Researcher: The starting design is a 64-residue minibinder against an HD domain-containing protein from a Spirochaetota bacterium.

Target sequence: MMKSRNTKANNLEAVRKWALKQFSLGDSSIHGPDHWERVYENGVMLAGKTPGADVRVVKLFSLLHDCRRENNNYDPDHGRRAAEELEQINGSLLHLSDIQLELLVQACSGHADGITSSNPTIGCCWDADRLELPRAGIKPRAQFLSTAAARNLI

Starting binder: MTVEEIAEEIEKYDPELADLFRELHNNLGYSVQEILDGFRKAGSKADELLDDEEFMKEVKELEQ

A model of the two together, with the target as the first chain:
């Protein structure tokens, strides 16, 4: 039985709108919505090629991981700030199991730390983001990619 | 000139690019030269700075 397309699309659109309200850097930011959409596309592709990955968590990561980013100073904590917001909105804007929430929190908290993960969901999240480095002229390094699918693309 | 001073110069043109520079260097271990070469190739609001031969000479001397 097919799920309602309107229910799923409305949830993601609501999340996108919420993320835009939290995002202080503006629509043309290199960390902004255009980047989120490309991370989303990368993440869906990687999850389809990575057994065990939870694509719903990967989709939400793409929309949420940078929404609390601030550009006034070096901001190594932006992932943790986004993670704190996730706990507050689960049960309302988000409807994640405890396990899915934990994965999303870990993915957001650590995505800028220069580490990799053996968890297929977290690995897809971080790889999807790091595959966007060429937008700034930077070649991703295999040592900072978690999934085989992402390593095959560089 | 220091790595943070380079980030501060970039910031005068593009604060978000300066933050990315800091993350690439401090967290992902890219060298200053690799990052600035990449930024130059991709194009950015900092192109005027990155086309400045004296600035780039100072950058190269930092990593000597």
């Amino acid at each position: 039985m097919m799920k309602s397309r309107n229910t799923k699309a409305n949830n993601l659109e609501a999340v996108r709108k919420w993320a835009l309200k939290q995002f202080s850097l503006g629509d043309s930011s290199i960390h902004g919505p255009d980047h989120w959409e490309r991370v989303y596309e990368n993440g869906v592709m990687l999850a389809g090629k990575t057994p065990g990955a939870d694509v719903r968590v990967v989709k939400l990561f793409s929309l949420l991981h940078d929404c609390r980013r601030e550009n006034n100073n070096y901001d190594p904590d932006h992932g943790r700030r986004a993670a704190e917001e996730l706990e507050q909105i689960n049960g309302s804007l988000l409807h994640l199991s405890d396990i899915q929430l934990e994965l999303l929190v870990q993915a957001c908290s650590g995505h800028a730390d220069g580490i990799t993960s053996s968890n297929p969901t977290i690995g897809c999240c971080w790889d999807a983001d790091r595959l966007e480095l060429p937008r700034a002229g930077i070649k991703p390094r295999a040592q900072f990619l978690s999934t085989a699918a992402a390593r095959n693309l560089i | 000139m220091t790595v943070e001073e380079i980030a501060e110069e970039i910031e005068k043109y593009d604060p978000e690019l300066a933050d990315l520079f800091r993350e690439l260097h401090n967290n992902l271990g890219y060298s200053v030269q690799e990052i600035l070469d990449g930024f130059r190739k991709a194009g950015s609001k900092a192109d005027e700075l990155l086309d400045d031969e004296e600035f780039m000479k100072e950058v190269k001397e930092l990593e000597q």

How does it sit?

Modeller: Its second helix runs along target loops bearing Ile30, Arg69, Tyr74 and Ala112. The following loop and third helix meet the target from Ala136 to Arg141. All structures and binding effects here are computed, not measured. Each round mutates the template, the best design so far.

Researcher: What about leucine 20 to alanine with isoleucine 35 to valine? Leu20 rests against target Ile30, and Ile35 grazes target Ile138.

Modeller: Predicted affinity falls sharply, and no reliable pose emerges. Both mutations remove hydrophobic bulk, which may loosen the interface or the binder's own core.

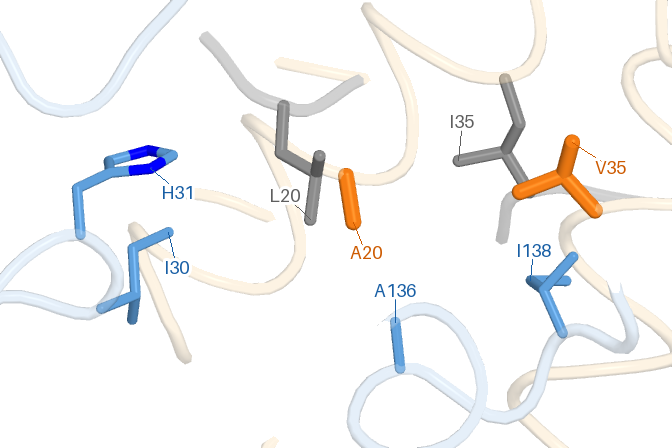
Leucine 20 to alanine and isoleucine 35 to valine near target Ile30 and Ile138, with old side chains gray, new ones orange and target residues blue. Throughout, dashed lines are the polar contacts of just the one model drawn; the text counts only contacts that most of the models share.

Researcher: And phenylalanine 39 to tryptophan with leucine 62 to alanine? Phe39 touches target Ala136, while Leu62 has no lasting target contact.

Modeller: The modelled interaction gets much weaker, with no dependable placement. The larger ring may not fit, or losing the leucine may unsettle the fold.

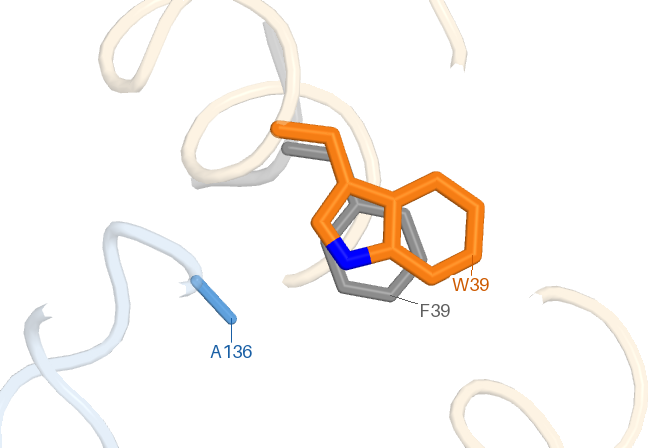
Phenylalanine 39 to tryptophan beside target Ala136.

Researcher: Ala42 also meets target Ala136. What does alanine 42 to glycine do?

Modeller: That design is predicted to bind far worse, and its pose is uncertain. Glycine removes the contacting methyl group and tends to destabilize helices, so either could explain it.

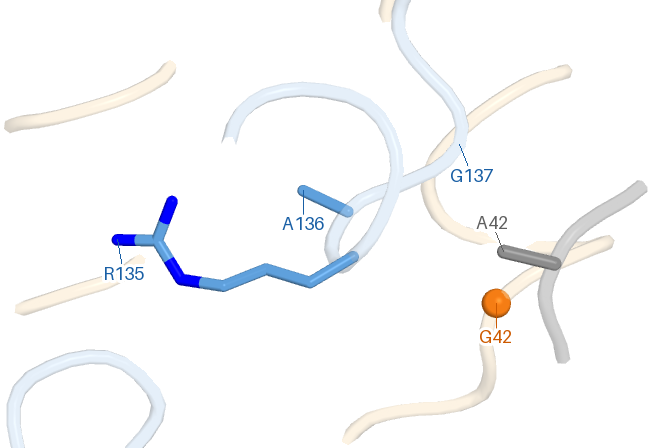
Alanine 42 to glycine near target Arg135, Ala136 and Gly137.

Researcher: How about glutamate 16 to aspartate with aspartate 19 to serine? Glu16 touches target Leu25 and Ile30 and hydrogen-bonds to Ser29; Asp19 skims the target loop around Asn71.

Modeller: Predicted affinity hardly moves, so the template stays. Asp16 retains the Leu25 contact and Ser29 bond, and Ser19 only brushes Asn71, so little seems to be lost.

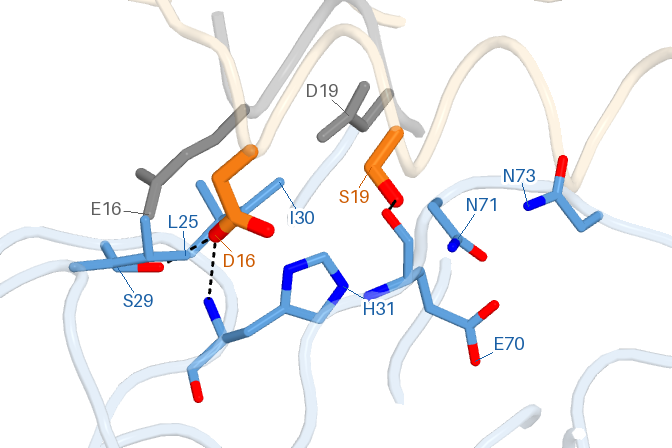
Glutamate 16 to aspartate and aspartate 19 to serine near target Leu25, Ser29 and Asn71.

Researcher: Take asparagine 26 to tryptophan with tyrosine 30 to serine. Asn26 has no regular partner, while Tyr30 lies against target Ile138 and Arg141 and hydrogen-bonds to the Lys139 backbone.

Modeller: The pair is predicted to bind much more weakly, without a credible pose. Serine probably cannot replace the ring's packing, though the tryptophan could also interfere.

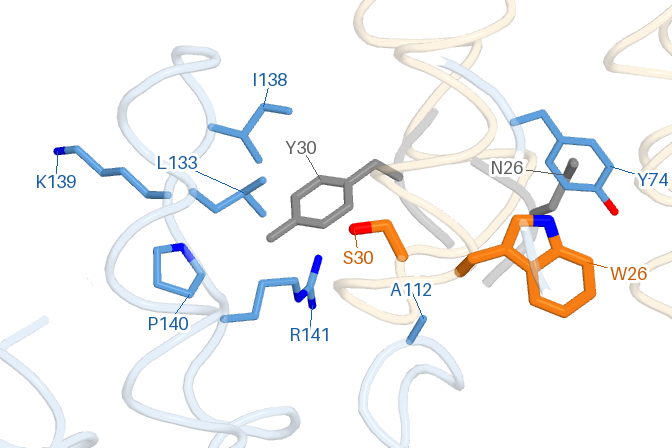
Asparagine 26 to tryptophan and tyrosine 30 to serine near target Tyr74, Ile138, Lys139 and Arg141.

Researcher: What about leucine 17 to arginine with leucine 28 to phenylalanine? Leu17 just reaches target Ile30. Leu28 contacts target Gly114 and Phe144, and its backbone bonds to Arg141.

Modeller: The modelled interaction gets stronger, and this becomes the template. Phe28 keeps those contacts and adds target Ala112 and Arg130, while Arg17 grazes target Ile30, Arg135 and Ala136. Binder Leu20 and Phe39 lose their target packing. The ring plausibly fills its site more completely, but this round cannot divide the credit.

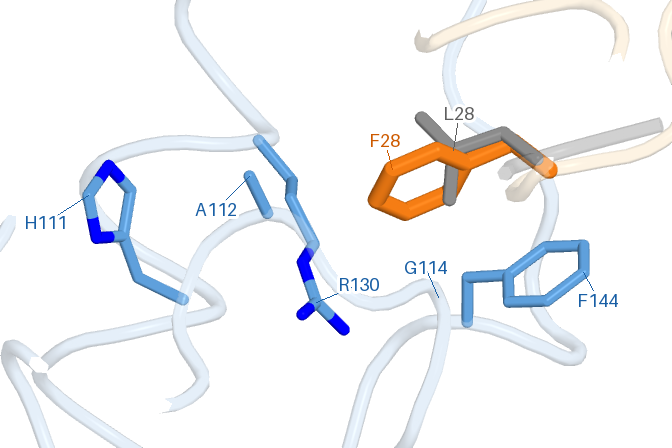
Leucine 28 to phenylalanine among target Ala112, Gly114, Arg130 and Phe144.

Researcher: Glu34 forms a salt bridge with target Arg141. What happens with glutamate 34 to aspartate?

Modeller: Predicted affinity rises, and Asp34 joins the template. The same bridge forms, so the contacts don't explain the gain. Perhaps the shorter side chain gives up less freedom on binding.

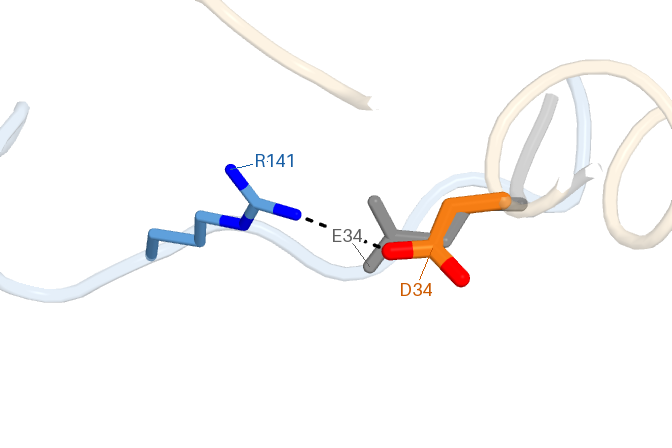
Glutamate 34 to aspartate beside target Arg141.

Researcher: And leucine 24 to tyrosine, where the leucine sits against target Ile138?

Modeller: It is predicted to bind far worse. Tyr24 meets target Leu133 instead of Ile138, suggesting that the long, polar-tipped ring cannot occupy leucine's space.

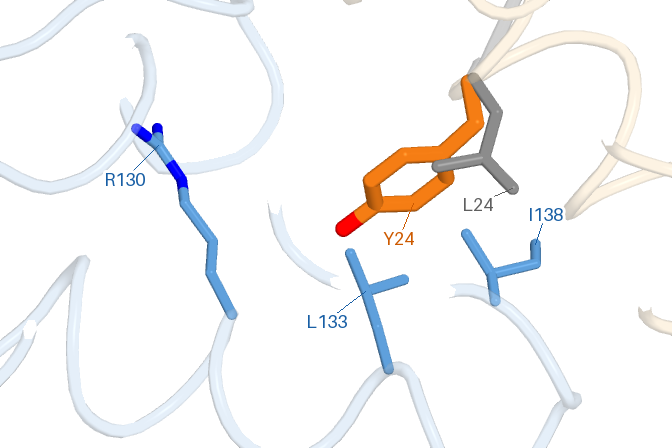
Leucine 24 to tyrosine near target Leu133 and Ile138.

Researcher: What of glutamate 11 to leucine with glutamate 16 to aspartate? Glu11 skims target Asn73 and Tyr74; Glu16 now bonds to target Ser29 and the Ile30 backbone.

Modeller: The modelled interaction is about as strong, and neither mutation is kept. Leu11 settles against target Asn73, and Asp16 trades its Ser29 bond for one to target Asn72. These polar loops may offer several equivalent arrangements.

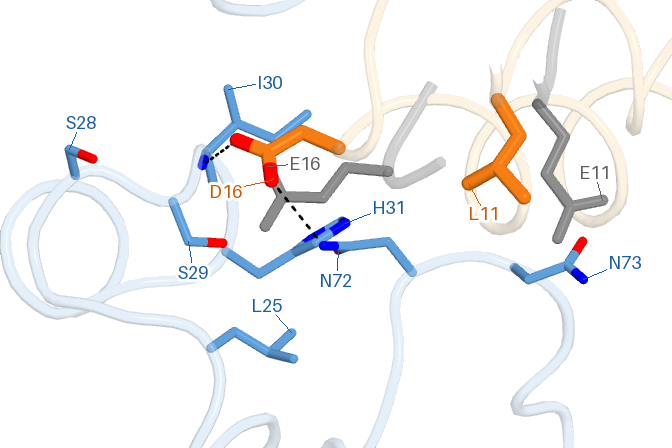
Glutamate 11 to leucine and glutamate 16 to aspartate near target Ser29, Ile30, Asn72 and Asn73.

Researcher: Consider arginine 22 to glutamate with glutamate 23 to glutamine. Arg22 leans on target Tyr74, while Glu23 touches target Ala112 and forms a salt bridge with Arg69.

Modeller: Predicted affinity falls. The packing survives, but Gln23 makes only a hydrogen bond to Arg69. Losing that charge pairing is a likely cost, although the charge reversal at binder position 22 may contribute.

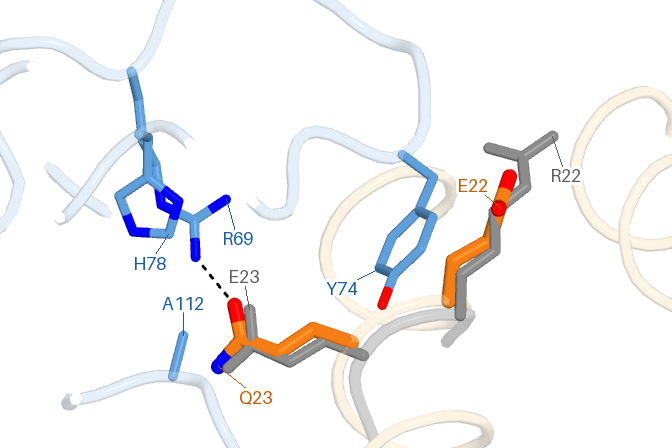
Arginine 22 to glutamate and glutamate 23 to glutamine near target Arg69, Tyr74 and Ala112.

Researcher: How about aspartate 19 to glutamate with phenylalanine 28 to leucine? In this template, Asp19 bridges to target Arg69, lies along Asn73 to Asp75 and bonds to the Asp75 backbone. Phe28 contacts target Ala112, Gly114, Arg130 and Phe144.

Modeller: The modelled interaction gets much weaker. Glu19 lacks the bridge, and Leu28 misses Ala112 and Arg130. Either loss could matter.

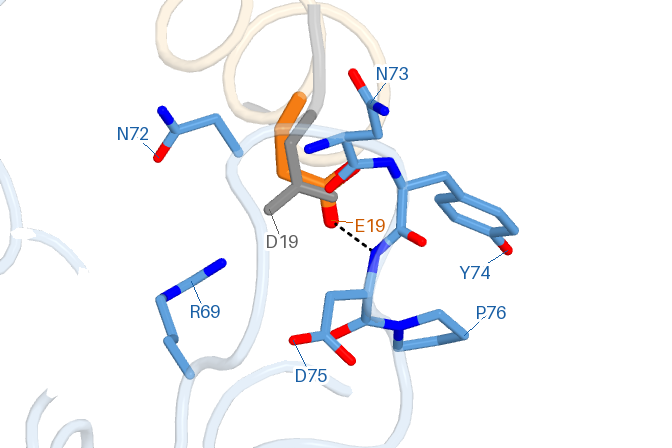
Aspartate 19 to glutamate near target Arg69, Asn73, Tyr74 and Asp75.

Researcher: And aspartate 19 to glutamate alone, from those same contacts?

Modeller: Predicted affinity is essentially unchanged, so Asp19 stays. Glu19 keeps the bridge to target Arg69 but loses the loop contacts, which seem dispensable. That points to the loss of Phe28 as the main cause of the previous round's drop.

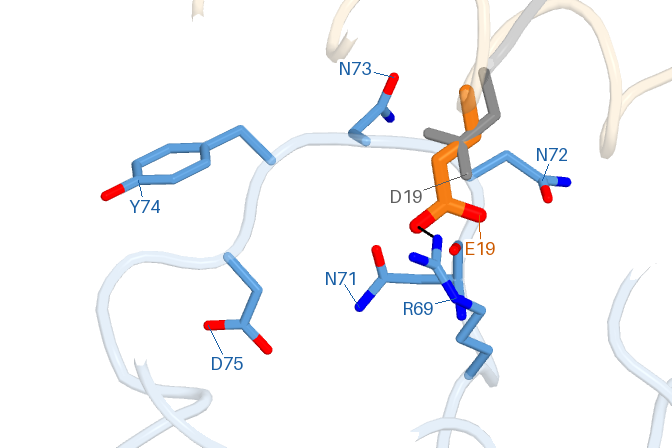
Aspartate 19 to glutamate beside target Arg69 and the loop from Asn71 to Asp75.

Researcher: Gly38 lightly touches target Ala136, Gly137 and Ile138. What does glycine 38 to phenylalanine do?

Modeller: The design is predicted to bind far more weakly and cannot be placed reliably. The third helix probably passes too close to the target to admit a ring.

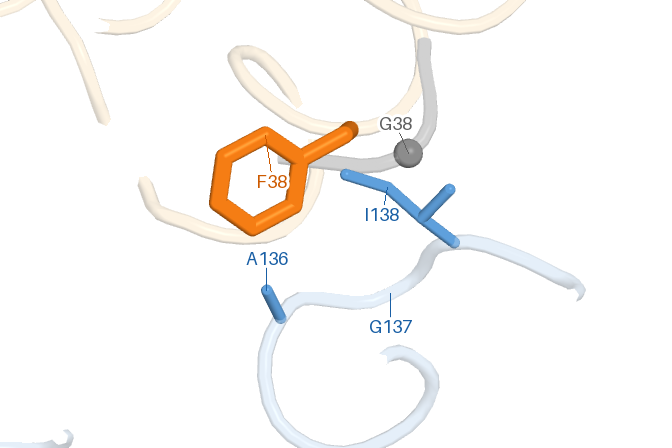
Glycine 38 to phenylalanine facing target Ala136, Gly137 and Ile138.

Researcher: What about glutamate 16 to aspartate by itself, given Glu16's bonds to target Ser29 and the Ile30 backbone?

Modeller: It is predicted to bind about equally well, leaving the template alone. Asp16 preserves both bonds and also touches target His31. Either acid apparently reaches this loop.

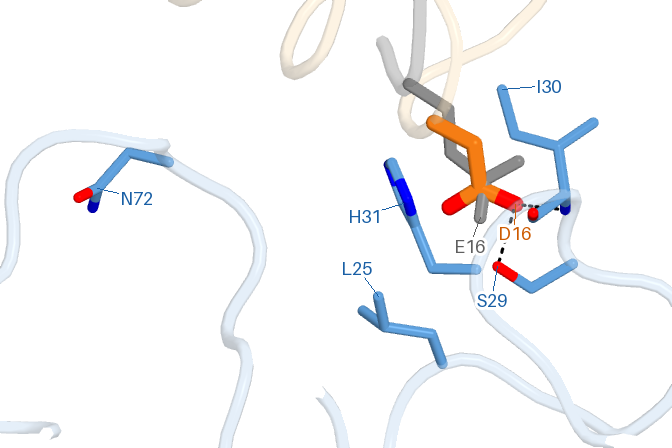
Glutamate 16 to aspartate near target Ser29, Ile30 and His31.

Researcher: Take arginine 22 to glutamine with tyrosine 30 to phenylalanine. Arg22 rests on target Tyr74; Tyr30 contacts target Ile138 and Arg141 and bonds to the Lys139 backbone.

Modeller: This pair is predicted to bind worse. Both new residues keep the packing, but Phe30 has no hydroxyl for the backbone bond. That may explain it, though the effect of losing Arg22 cannot be separated.

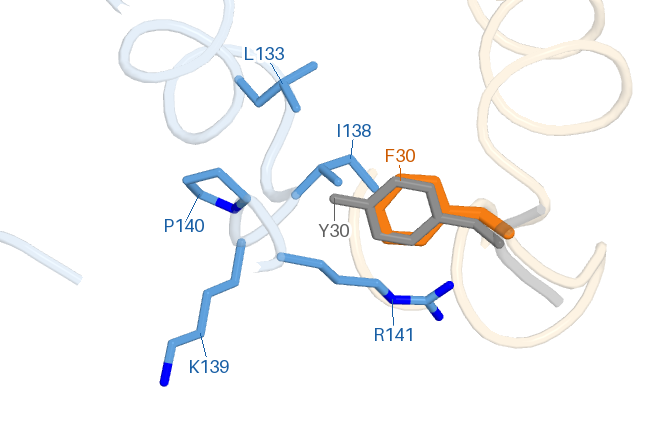
Tyrosine 30 to phenylalanine near target Ile138, Lys139 and Arg141.

Researcher: And tyrosine 30 to glutamate, replacing the ring that meets those three target residues?

Modeller: Predicted affinity falls steeply. Glu30 gains a salt bridge with target Arg141 but loses the packing and backbone bond. An extra charge pair seems a poor substitute for both.

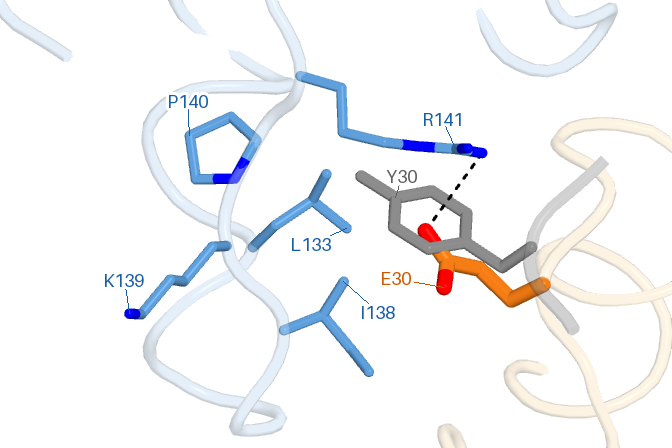
Tyrosine 30 to glutamate near target Ile138, Lys139 and Arg141.

Researcher: What happens with leucine 24 to alanine, at the contact with target Ile138?

Modeller: The modelled interaction gets weaker. Ala24 scarcely reaches Ile138. Together with the tyrosine result, this suggests a space suited to a medium-sized hydrophobic side chain.

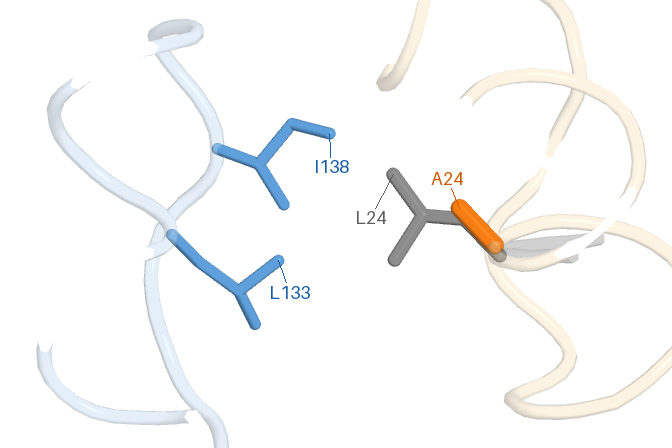
Leucine 24 to alanine near target Leu133 and Ile138.

Researcher: And phenylalanine 28 to tyrosine, amid target Ala112, Gly114, Arg130 and Phe144?

Modeller: It is predicted to bind much worse. Tyr28 keeps all four contacts and adds hydrogen bonds to target Arg130 and the His111 backbone, so the contacts don't account for the drop. Burying the hydroxyl may cost more than those bonds repay.

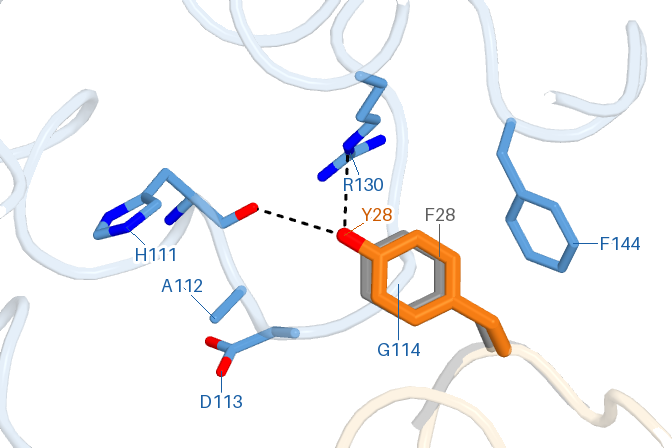
Phenylalanine 28 to tyrosine among target His111, Ala112, Gly114, Arg130 and Phe144.

Researcher: Which design comes out best?

Modeller: The template carrying leucine 17 to arginine, leucine 28 to phenylalanine and glutamate 34 to aspartate. It is predicted to bind far more tightly than the start, with a confidently modelled interface.

Its sequence: MTVEEIAEEIEKYDPERADLFRELHNNFGYSVQDILDGFRKAGSKADELLDDEEFMKEVKELEQ

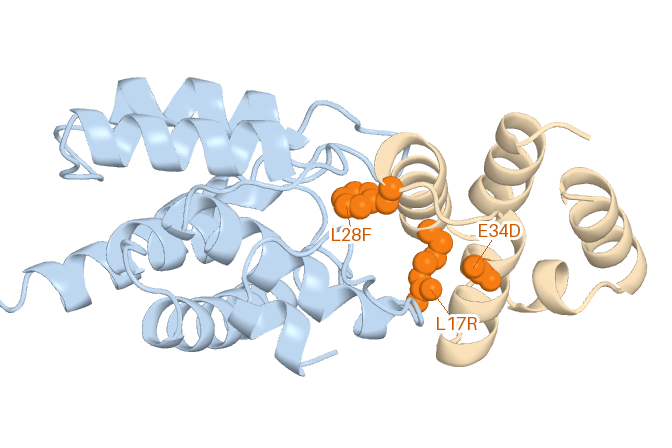
The final complex, with the target pale blue, the binder pale orange and side chains that differ from the start as orange spheres.

Researcher: So what does this target want from a binder?

Modeller: The predictions favor closely fitted packing around target Ala112 to Gly114 and Arg130 to Phe144. That means binder Phe28 against target Arg130 and Phe144, Leu24 against target Ile138, and Tyr30 supplying a ring and probably a useful bond to the target's Lys139 backbone. Where the third helix passes target Ala136, they favor Gly38 and Ala42.

Acids suit the target's arginines, with binder Asp34 facing Arg141 and, less certainly, Glu23 facing Arg69. Binder positions 16 and 19 accept either acid.

The predictions argue against bulk at binder position 38, glycine at 42, tyrosine or alanine at 24, leucine or tyrosine at 28, and giving up the ring at 30, even for a new salt bridge.